Biochemist: What surface does this nanobody cover on its target, a DUF192 domain-containing protein from Chloroflexota?

Structural biologist: Mostly loops rich in aromatic and other nonpolar residues, bordered by a helix carrying arginines. All structures and binding effects here are model predictions, not experimental findings.

Biochemist: The target sequence is MPEMVQVMVDQKVIANQVIYADTYQLRRQGVLGKEKLETNEGVLLVSSSSTGMSLFHSIHMFGVPFELAVAWLTRNRKIIHTKLAKPGRIYFPPGFFTDTAYILELHPEHYELLQGSTEISWEENGR

The starting nanobody is EVQLVESGGGLVQPGGSLRLSCAASGFTISSYIMAWFRQAPGKEREGVSGINIAAGKTYYADSVKGRFTISSDNAKNTVYLQMNSLRPEDTAVYYCARIKSEWEGRTFRLKVDYWGKGTLVTVSS

Computed backbone of the complex, before any changes:
């Protein structure tokens, strides 16, 4: 079972079934295979930082039949870009050298909140 | 064996110019994205400029746009960074880098898989 985290904005939990995707297999899978995403579900794509520069850049929405609220985050969990991503599209970070250590994918109802926010936090779910 | 050898660093006055070179061996630069990064004392390494030779595209950090120009000589397997209108804040060790890129599922990832040893640029009066 993959690790699940609670994602928070301003200390308020906004999604509590977010996959902490810190392995190649989890990142590659993401939301693929789902027909929809529930409001409390999501994926946090995590880059390894232990071996040098490894960054996320663009995303695509091929094979995803629903919208996503997407945030690009720095190593310090600051929101640097947000998009309401639609099926069949490609979305880019604001610049080629943008320091993207995480990409957060949530239900589209969270999009406006993400746009108005500067930071994201998360915690491992309790047992 | 992949090697990246930078040269052309030195001491220059504000407003001056330098041309950095990155001689590559063990691979063909036209098959990769090549980039320059820099690291000032006490700061994190940051991207400066990049070139995707096959796509004919160049990239610049906002802080250097209009002052720096990246180019390549494919016959010499060498990447250049022309730095004009230099400022004290450009003082750093400059590193040549080879960028490996790939789609990992739905995410396009950029990874520096080789770094040069760096060349020091000092801008001071």
């Amino acid at each position: 079972m993959p690790e699940m985290v609670q994602v928070m904005v301003d200390q308020k939990v906004i999604a509590n079934q977010v996959i902490y995707a810190d392995t190649y297999q989890l990142r590659r899978q993401g939301v693929l295979g789902k027909e929809k995403l529930e409001t409390n579900e999501g994926v946090l794509l995590v880059s390894s930082s232990s071996t040098g520069m490894s960054l996320f850049h663009s995303i695509h929405m091929f094979g995803v039949p629903f919208e996503l609220a997407v945030a690009w985050l720095t190593r310090n969990r600051k929101i640097i870009h947000t998009k309401l991503a639609k099926p069949g599209r490609i979305y880019f970070p604001p610049g080629f050298f943008t320091d993207t250590a995480y990409i957060l994918e949530l239900h589209p109802e969270h999009y406006e909140l993400l746009q108005g926010s500067t930071e994201i936090s998360w915690e491992e779910n309790g047992r | 064996e992949v090697q990246l050898v930078e040269s052309g660093g030195g001491l220059v006055q504000p407003g001056g110019s330098l041309r950095l070179s990155c001689a590559a061996s063990g691979f063909t630069i036209s098959s990769y994205i090549m980039a320059w990064f820099r690291q000032a004392p006490g700061k994190e390494r940051e991207g400066v400029s990049g070139i995707n030779i096959a796509a004919g595209k160049t990239y610049y950090a906002d802080s250097v746009k209009g002052r720096f120009t990246i180019s390549s000589d494919n016959a010499k397997n060498t990447v250049y960074l022309q730095m004009n209108s230099l400022r004290p804040e450009d003082t750093a060790v400059y590193y040549c880098a080879r960028i490996k890129s790939e789609w990992e599922g739905r995410t396009f990832r950029l990874k520096v898989d080789y770094w040069g040893k760096g060349t020091l640029v000092t801008v001071s009066s």

Numbering runs sequentially along each chain, without an antibody scheme. Is R106K predicted to improve binding?

Structural biologist: No, it makes predicted binding far worse. In CDR3, the binder's Arg106 lies against target Leu32, His60 and Val64, hydrogen-bonds to the His60 backbone and forms a salt bridge with Glu105. With lysine, no reliable complex emerges. Charge is preserved, so arginine's flat guanidinium group probably matters.

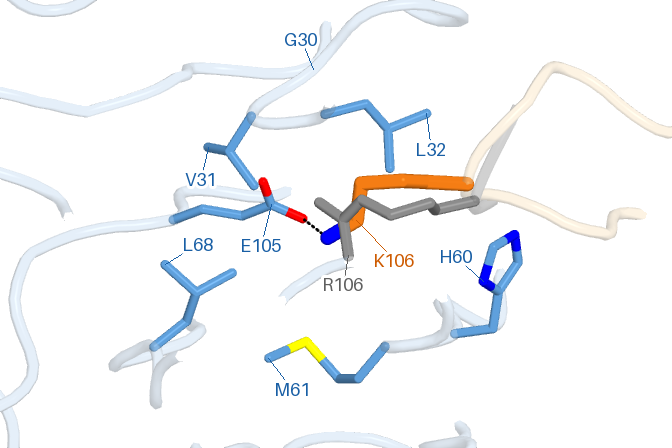
R106K near target Leu32, His60 and Glu105, with the old side chain gray, the new one orange and target residues blue. The close-ups each come from a single predicted structure, whose polar contacts are dashed; the description keeps to bonds found in a majority of the models.

Biochemist: Which way would Y59F+I99V+T107D+F108Y move predicted binding?

Structural biologist: Sharply downward. Binder Tyr59, in CDR2, touches target Phe96. In CDR3, Ile99 has no steady partner, Thr107 meets target Phe56, and Phe108 pairs its backbone with His57 and Ser58. The variant cannot be placed confidently, so no mutation can be singled out.

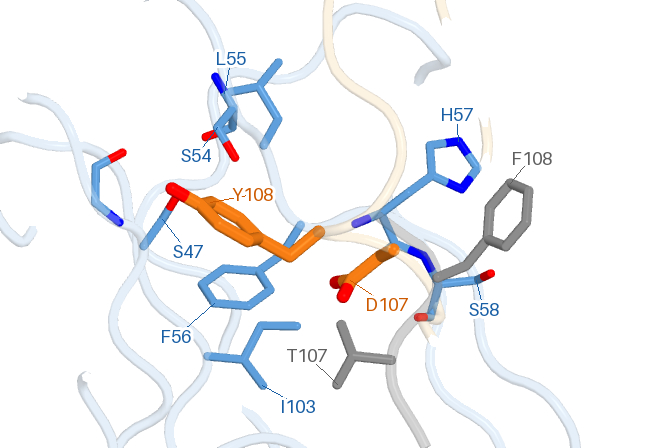
F108Y+T107D laid onto the earlier pose, near target Phe56, His57 and Ser58.

Biochemist: Is V112D expected to outperform the starting design?

Structural biologist: No, it underperforms badly. The binder's CDR3 Val112 makes a backbone hydrogen bond with target Met53, while aspartate leaves the binding mode uncertain. A charge may be costly beside that methionine, which the nanobody's framework aromatics also cover.

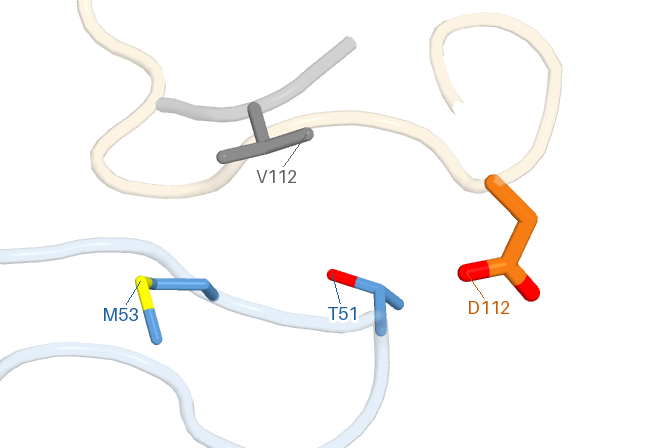
V112D laid onto the earlier pose, near target Thr51 and Met53.

Biochemist: Does E104R+G105S+R109M+K111Y improve modelled binding?

Structural biologist: No, it makes it much worse. Within CDR3, Glu104 forms a salt bridge with target Arg27, Arg109 hydrogen-bonds to target Ser47 and Ser54, and Gly105 and Lys111 only graze the surface. No dependable arrangement is found for the variant. Repulsion from Arg27 and lost hydrogen bonds are both plausible causes.

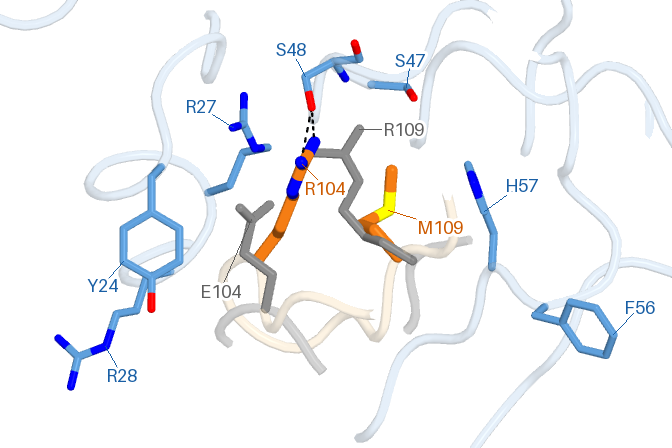
R109M+E104R near target Tyr24, Arg27, Ser47 and Phe56.

Biochemist: In what direction, if any, would I99L move predicted binding?

Structural biologist: Upward. The binder's Ile99 makes no consistent contact from CDR3, whereas leucine reaches target Phe96. Branching farther from the backbone seems to suit that ring, even though binder Val112 loses its hydrogen bond to target Met53. This becomes the working design.

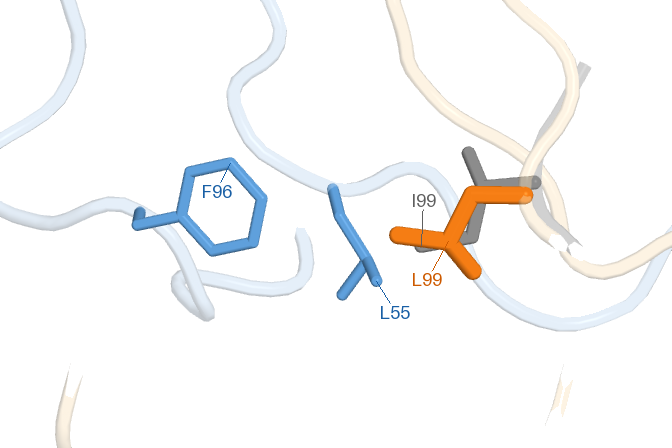
I99L near target Leu55 and Phe96.

Biochemist: Does G50Y+Y59R+E104Q+G105F outperform the working design in the predictions?

Structural biologist: No, it falls far short, with no trustworthy placement. In CDR2, Gly50 brushes target Phe97 and Tyr59 contacts Phe96. In CDR3, Glu104 pairs with target Arg27, and the Gly105 backbone hydrogen-bonds to His60. Rings replacing the glycines could crowd the interface, though the charge changes may contribute too.

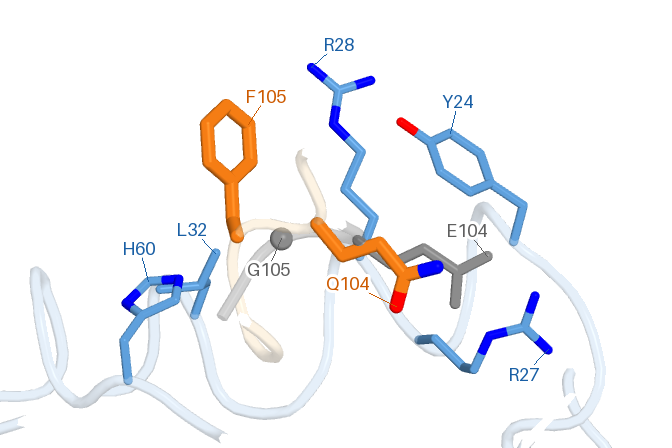
E104Q+G105F near target Tyr24, Arg27, Arg28 and His60.

Biochemist: Is W103Y+E104V+L110Y+V112P predicted to improve binding?

Structural biologist: Yes. All lie in CDR3. Val104 trades the salt bridge for packing against target Tyr24, Arg27 and Arg28. Tyr110 keeps leucine's backbone bond to target Leu55 and its Phe96 contact, while its side chain shifts from Leu55 to Phe56. Pro112 settles against target Met53, where valine had no steady hold. Trp103 only skimmed target His60, and tyrosine finds no regular partner. Better nonpolar packing probably helps, but the credit cannot be divided. The working design now carries these mutations plus I99L.

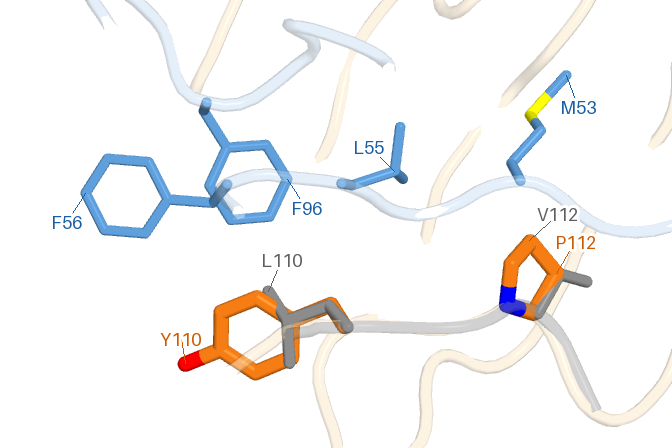
L110Y+V112P near target Met53, Leu55, Phe56 and Phe96.

Biochemist: Where would R106S+R109K+Y110F+P112V take predicted binding?

Structural biologist: Downward. Binder Ser106 stays on target His60 but is too short for Leu32, Val64 or Glu105. Lys109 keeps the hydrogen bond to target Ser54 but loses Ser47, and Val112 lets go of Met53. Phe110 preserves tyrosine's contacts, so the other mutations are likelier causes.

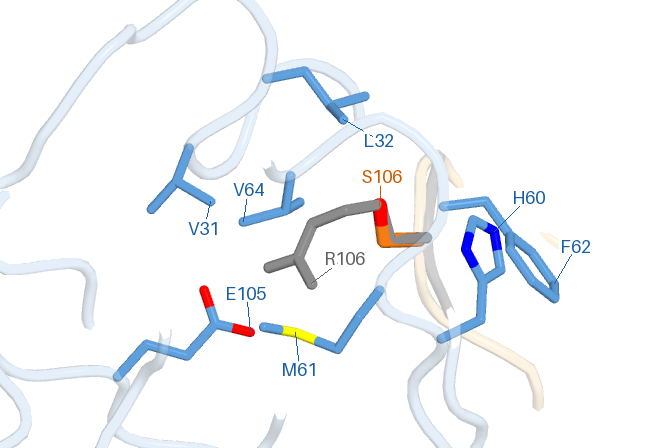
R106S near target Leu32, His60, Val64 and Glu105.

Biochemist: Is I29V+R109I+Y110L+P112V expected to beat the working design?

Structural biologist: No, it underperforms by a wide margin. Binder Ile109 still touches target Ser54 and His57, but its side chain cannot hydrogen-bond. Val112 again misses target Met53, and binder Ile33 leaves Phe96. Leu110 retains the aromatic neighbours, and CDR1 position 29 stays off the target. The lost polar contacts may explain part of the drop.

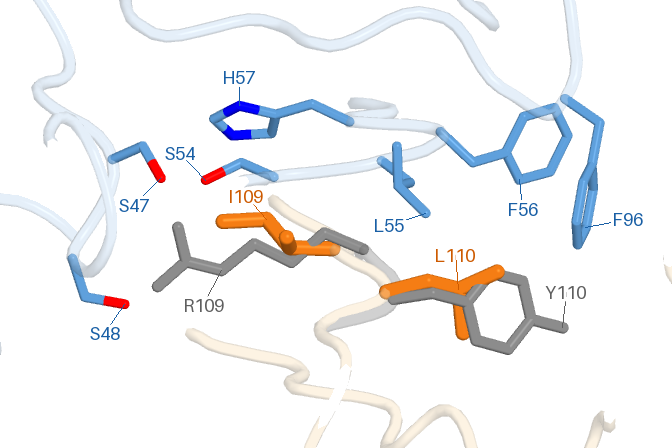
R109I+Y110L near target Ser47, Ser54, Phe56 and Phe96.

Biochemist: Does Y59K+R109S+Y110H+P112V improve computed binding?

Structural biologist: No, it makes it far worse. Binder Ser109 retains only target His57. His110 keeps the backbone bond to target Leu55 but loses Phe56 and Phe96, perhaps being too small and polar for them. Lys59 still reaches target Phe96, binder Ile33 does not, and Val112 hardly meets Met53.

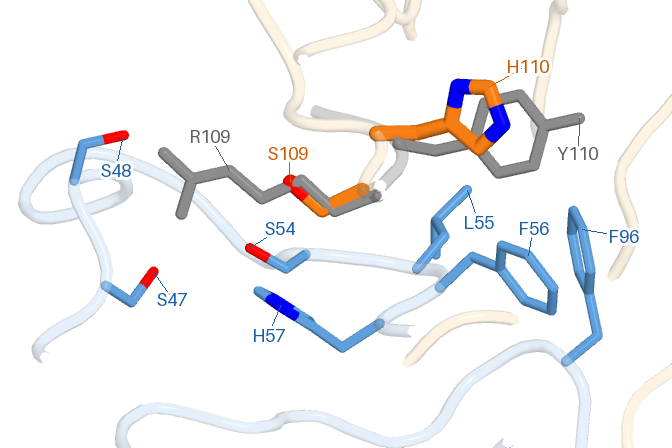
R109S+Y110H near target Ser54, Phe56, His57 and Phe96.

Biochemist: In what direction would V104I+R106E+R109K+Y110N move predicted binding?

Structural biologist: Steeply downward, leaving no reliable structure. The original binder residues engage the target's helix, Glu105, serines and phenylalanines, respectively. Glutamate replacing Arg106 would face a like charge in target Glu105, and asparagine offers little nonpolar surface, but these remain untested explanations.

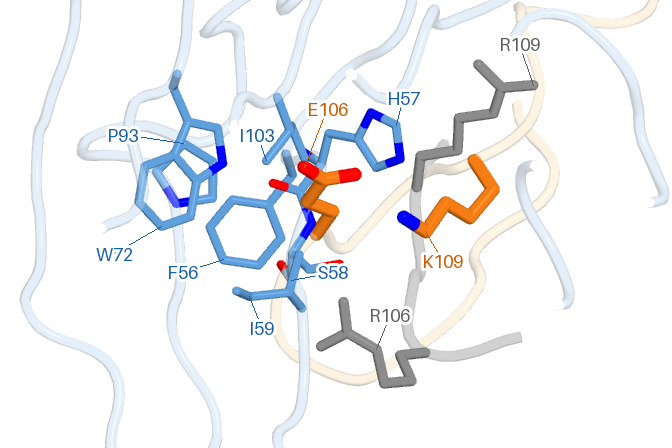
R106E+R109K laid onto the earlier pose, near target Phe56, His57, Ser58 and Ile59.

Biochemist: Is G105S predicted to outperform the working design?

Structural biologist: No, they perform about alike. Binder Gly105 lightly touches target Arg28 and His60. Serine rests against Arg28 and hydrogen-bonds to its backbone, while its own backbone bonds to His60. Those additions bring no clear gain, possibly because they replace bonds to water. Glycine stays.

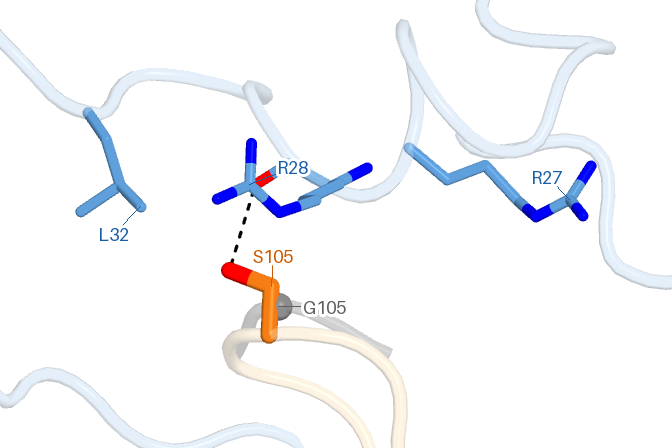
G105S near target Arg27, Arg28 and Leu32.

Biochemist: Does N52D+V104E+R109T+P112V improve predicted binding?

Structural biologist: No, it makes it worse. Binder Glu104 restores the salt bridge to target Arg27 and bonds to Ser48, but gives up Arg28. Thr109 hydrogen-bonds to target Ser54 and the Leu55 backbone while losing Ser47, and Val112 loses Met53. CDR2 position 52 has no steady contact either way. The new polar bonds apparently cannot offset the losses.

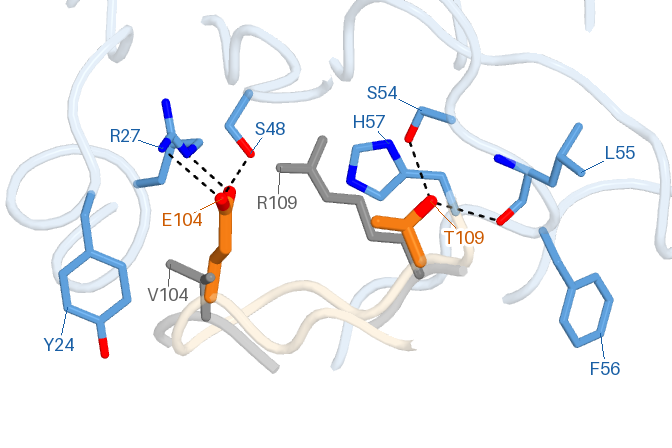
R109T+V104E near target Tyr24, Arg27, Ser48 and Ser54.

Biochemist: Which way, if any, would Y59F alone move predicted binding?

Structural biologist: It stays roughly put. Either ring at binder position 59 rests on target Phe96, suggesting that the hydroxyl contributes little. The working design keeps tyrosine.

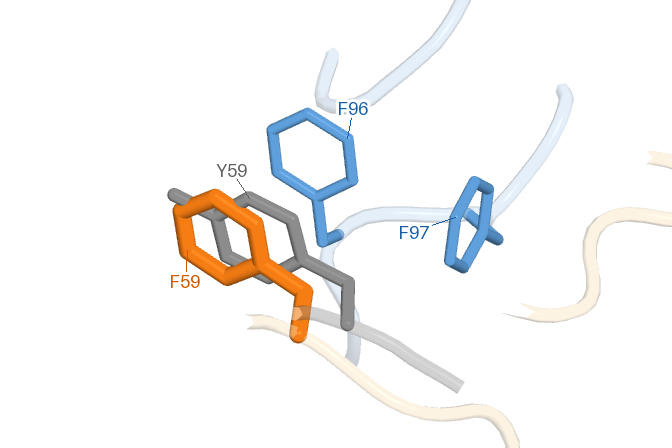
Y59F near target Phe96 and Phe97.

Biochemist: With R106K in this background, is the variant expected to outperform the working design?

Structural biologist: No, it underperforms, though this time a complex is resolved. Binder Lys106 keeps the salt bridge to target Glu105 and the backbone pairing with His60, but loses Leu32, Val64 and the additional bond to the His60 backbone. Nearby, binder Thr107 gains a bond to target His57, and Arg109 loosens against Ser54. Again, charge alone seems insufficient.

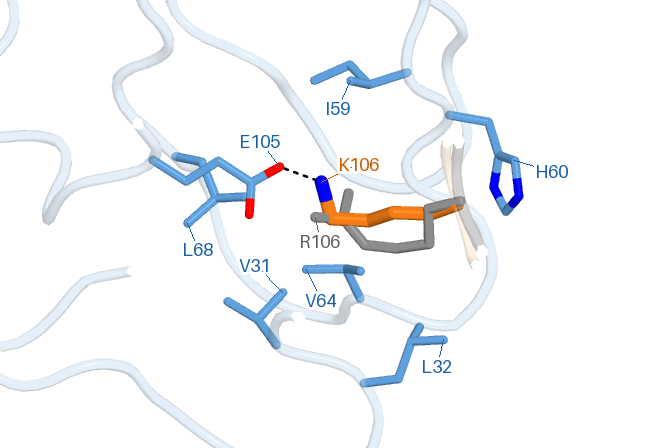
R106K near target Leu32, His60, Val64 and Glu105.

Biochemist: Is I33L+V104D+G105S+F108W predicted to improve binding?

Structural biologist: No, it makes it worse. Binder Trp108 keeps phenylalanine's backbone bond to target Ser58 and spreads across Ile59, His60, Ile90 and Phe92. Asp104 forms a salt bridge with target Arg27 but leaves Arg28, which Ser105 engages. CDR1 Leu33 still touches target Phe96, while binder Arg109 loses packing against Ser54. With so much added contact, the structure does not readily explain the decline.

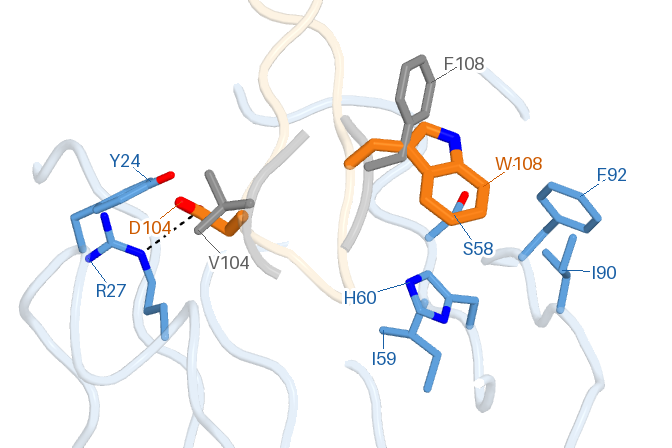
F108W+V104D near target Tyr24, Arg27, Ile59, Ile90 and Phe92.

Biochemist: Which design comes out best overall?

Structural biologist: The one carrying I99L+W103Y+E104V+L110Y+V112P, predicted to bind far better than the start, with a confidently modelled interface.

Its sequence is EVQLVESGGGLVQPGGSLRLSCAASGFTISSYIMAWFRQAPGKEREGVSGINIAAGKTYYADSVKGRFTISSDNAKNTVYLQMNSLRPEDTAVYYCARLKSEYVGRTFRYKPDYWGKGTLVTVSS

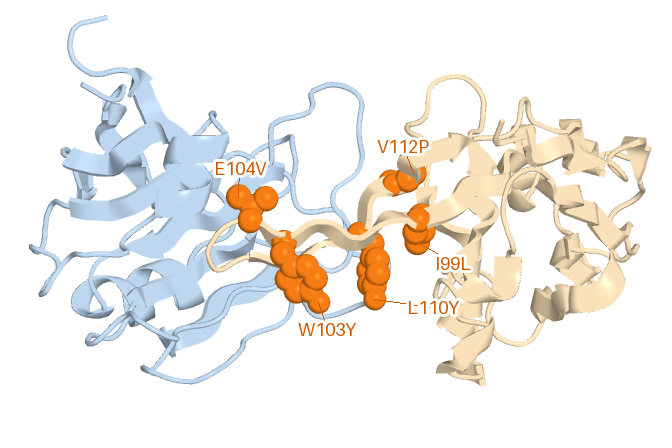
The final complex, with the target pale blue, the binder pale orange and side chains that differ from the start as orange spheres.

Biochemist: What does this target want from a binder?

Structural biologist: The predictions favor a CDR3 that pairs its backbone with target Leu55, Ser58 and His60. Arginine at binder position 106 has the firmest support, combining charge, hydrogen bonding and packing. Arg109 appears suited to target Ser47 and Ser54, although its replacements always come with other mutations.

They also favor nonpolar cover: Leu99, Ile33 and rings at 59 and 110 around target Phe96, and Pro112 with framework Phe37 and Trp115 around target Met53. Val104 fits against the target's helix, where a salt bridge appears dispensable. The support for Val104, Tyr110 and Pro112 is joint, and glycine or serine serves at 105.

The predictions argue against replacing binder Arg106, even with lysine, and against aspartate at 112. More tentatively, they disfavor small polar residues at 110, shortening Arg109, and rings in place of Gly50 and Gly105. Extra contacts alone do not guarantee better predicted binding.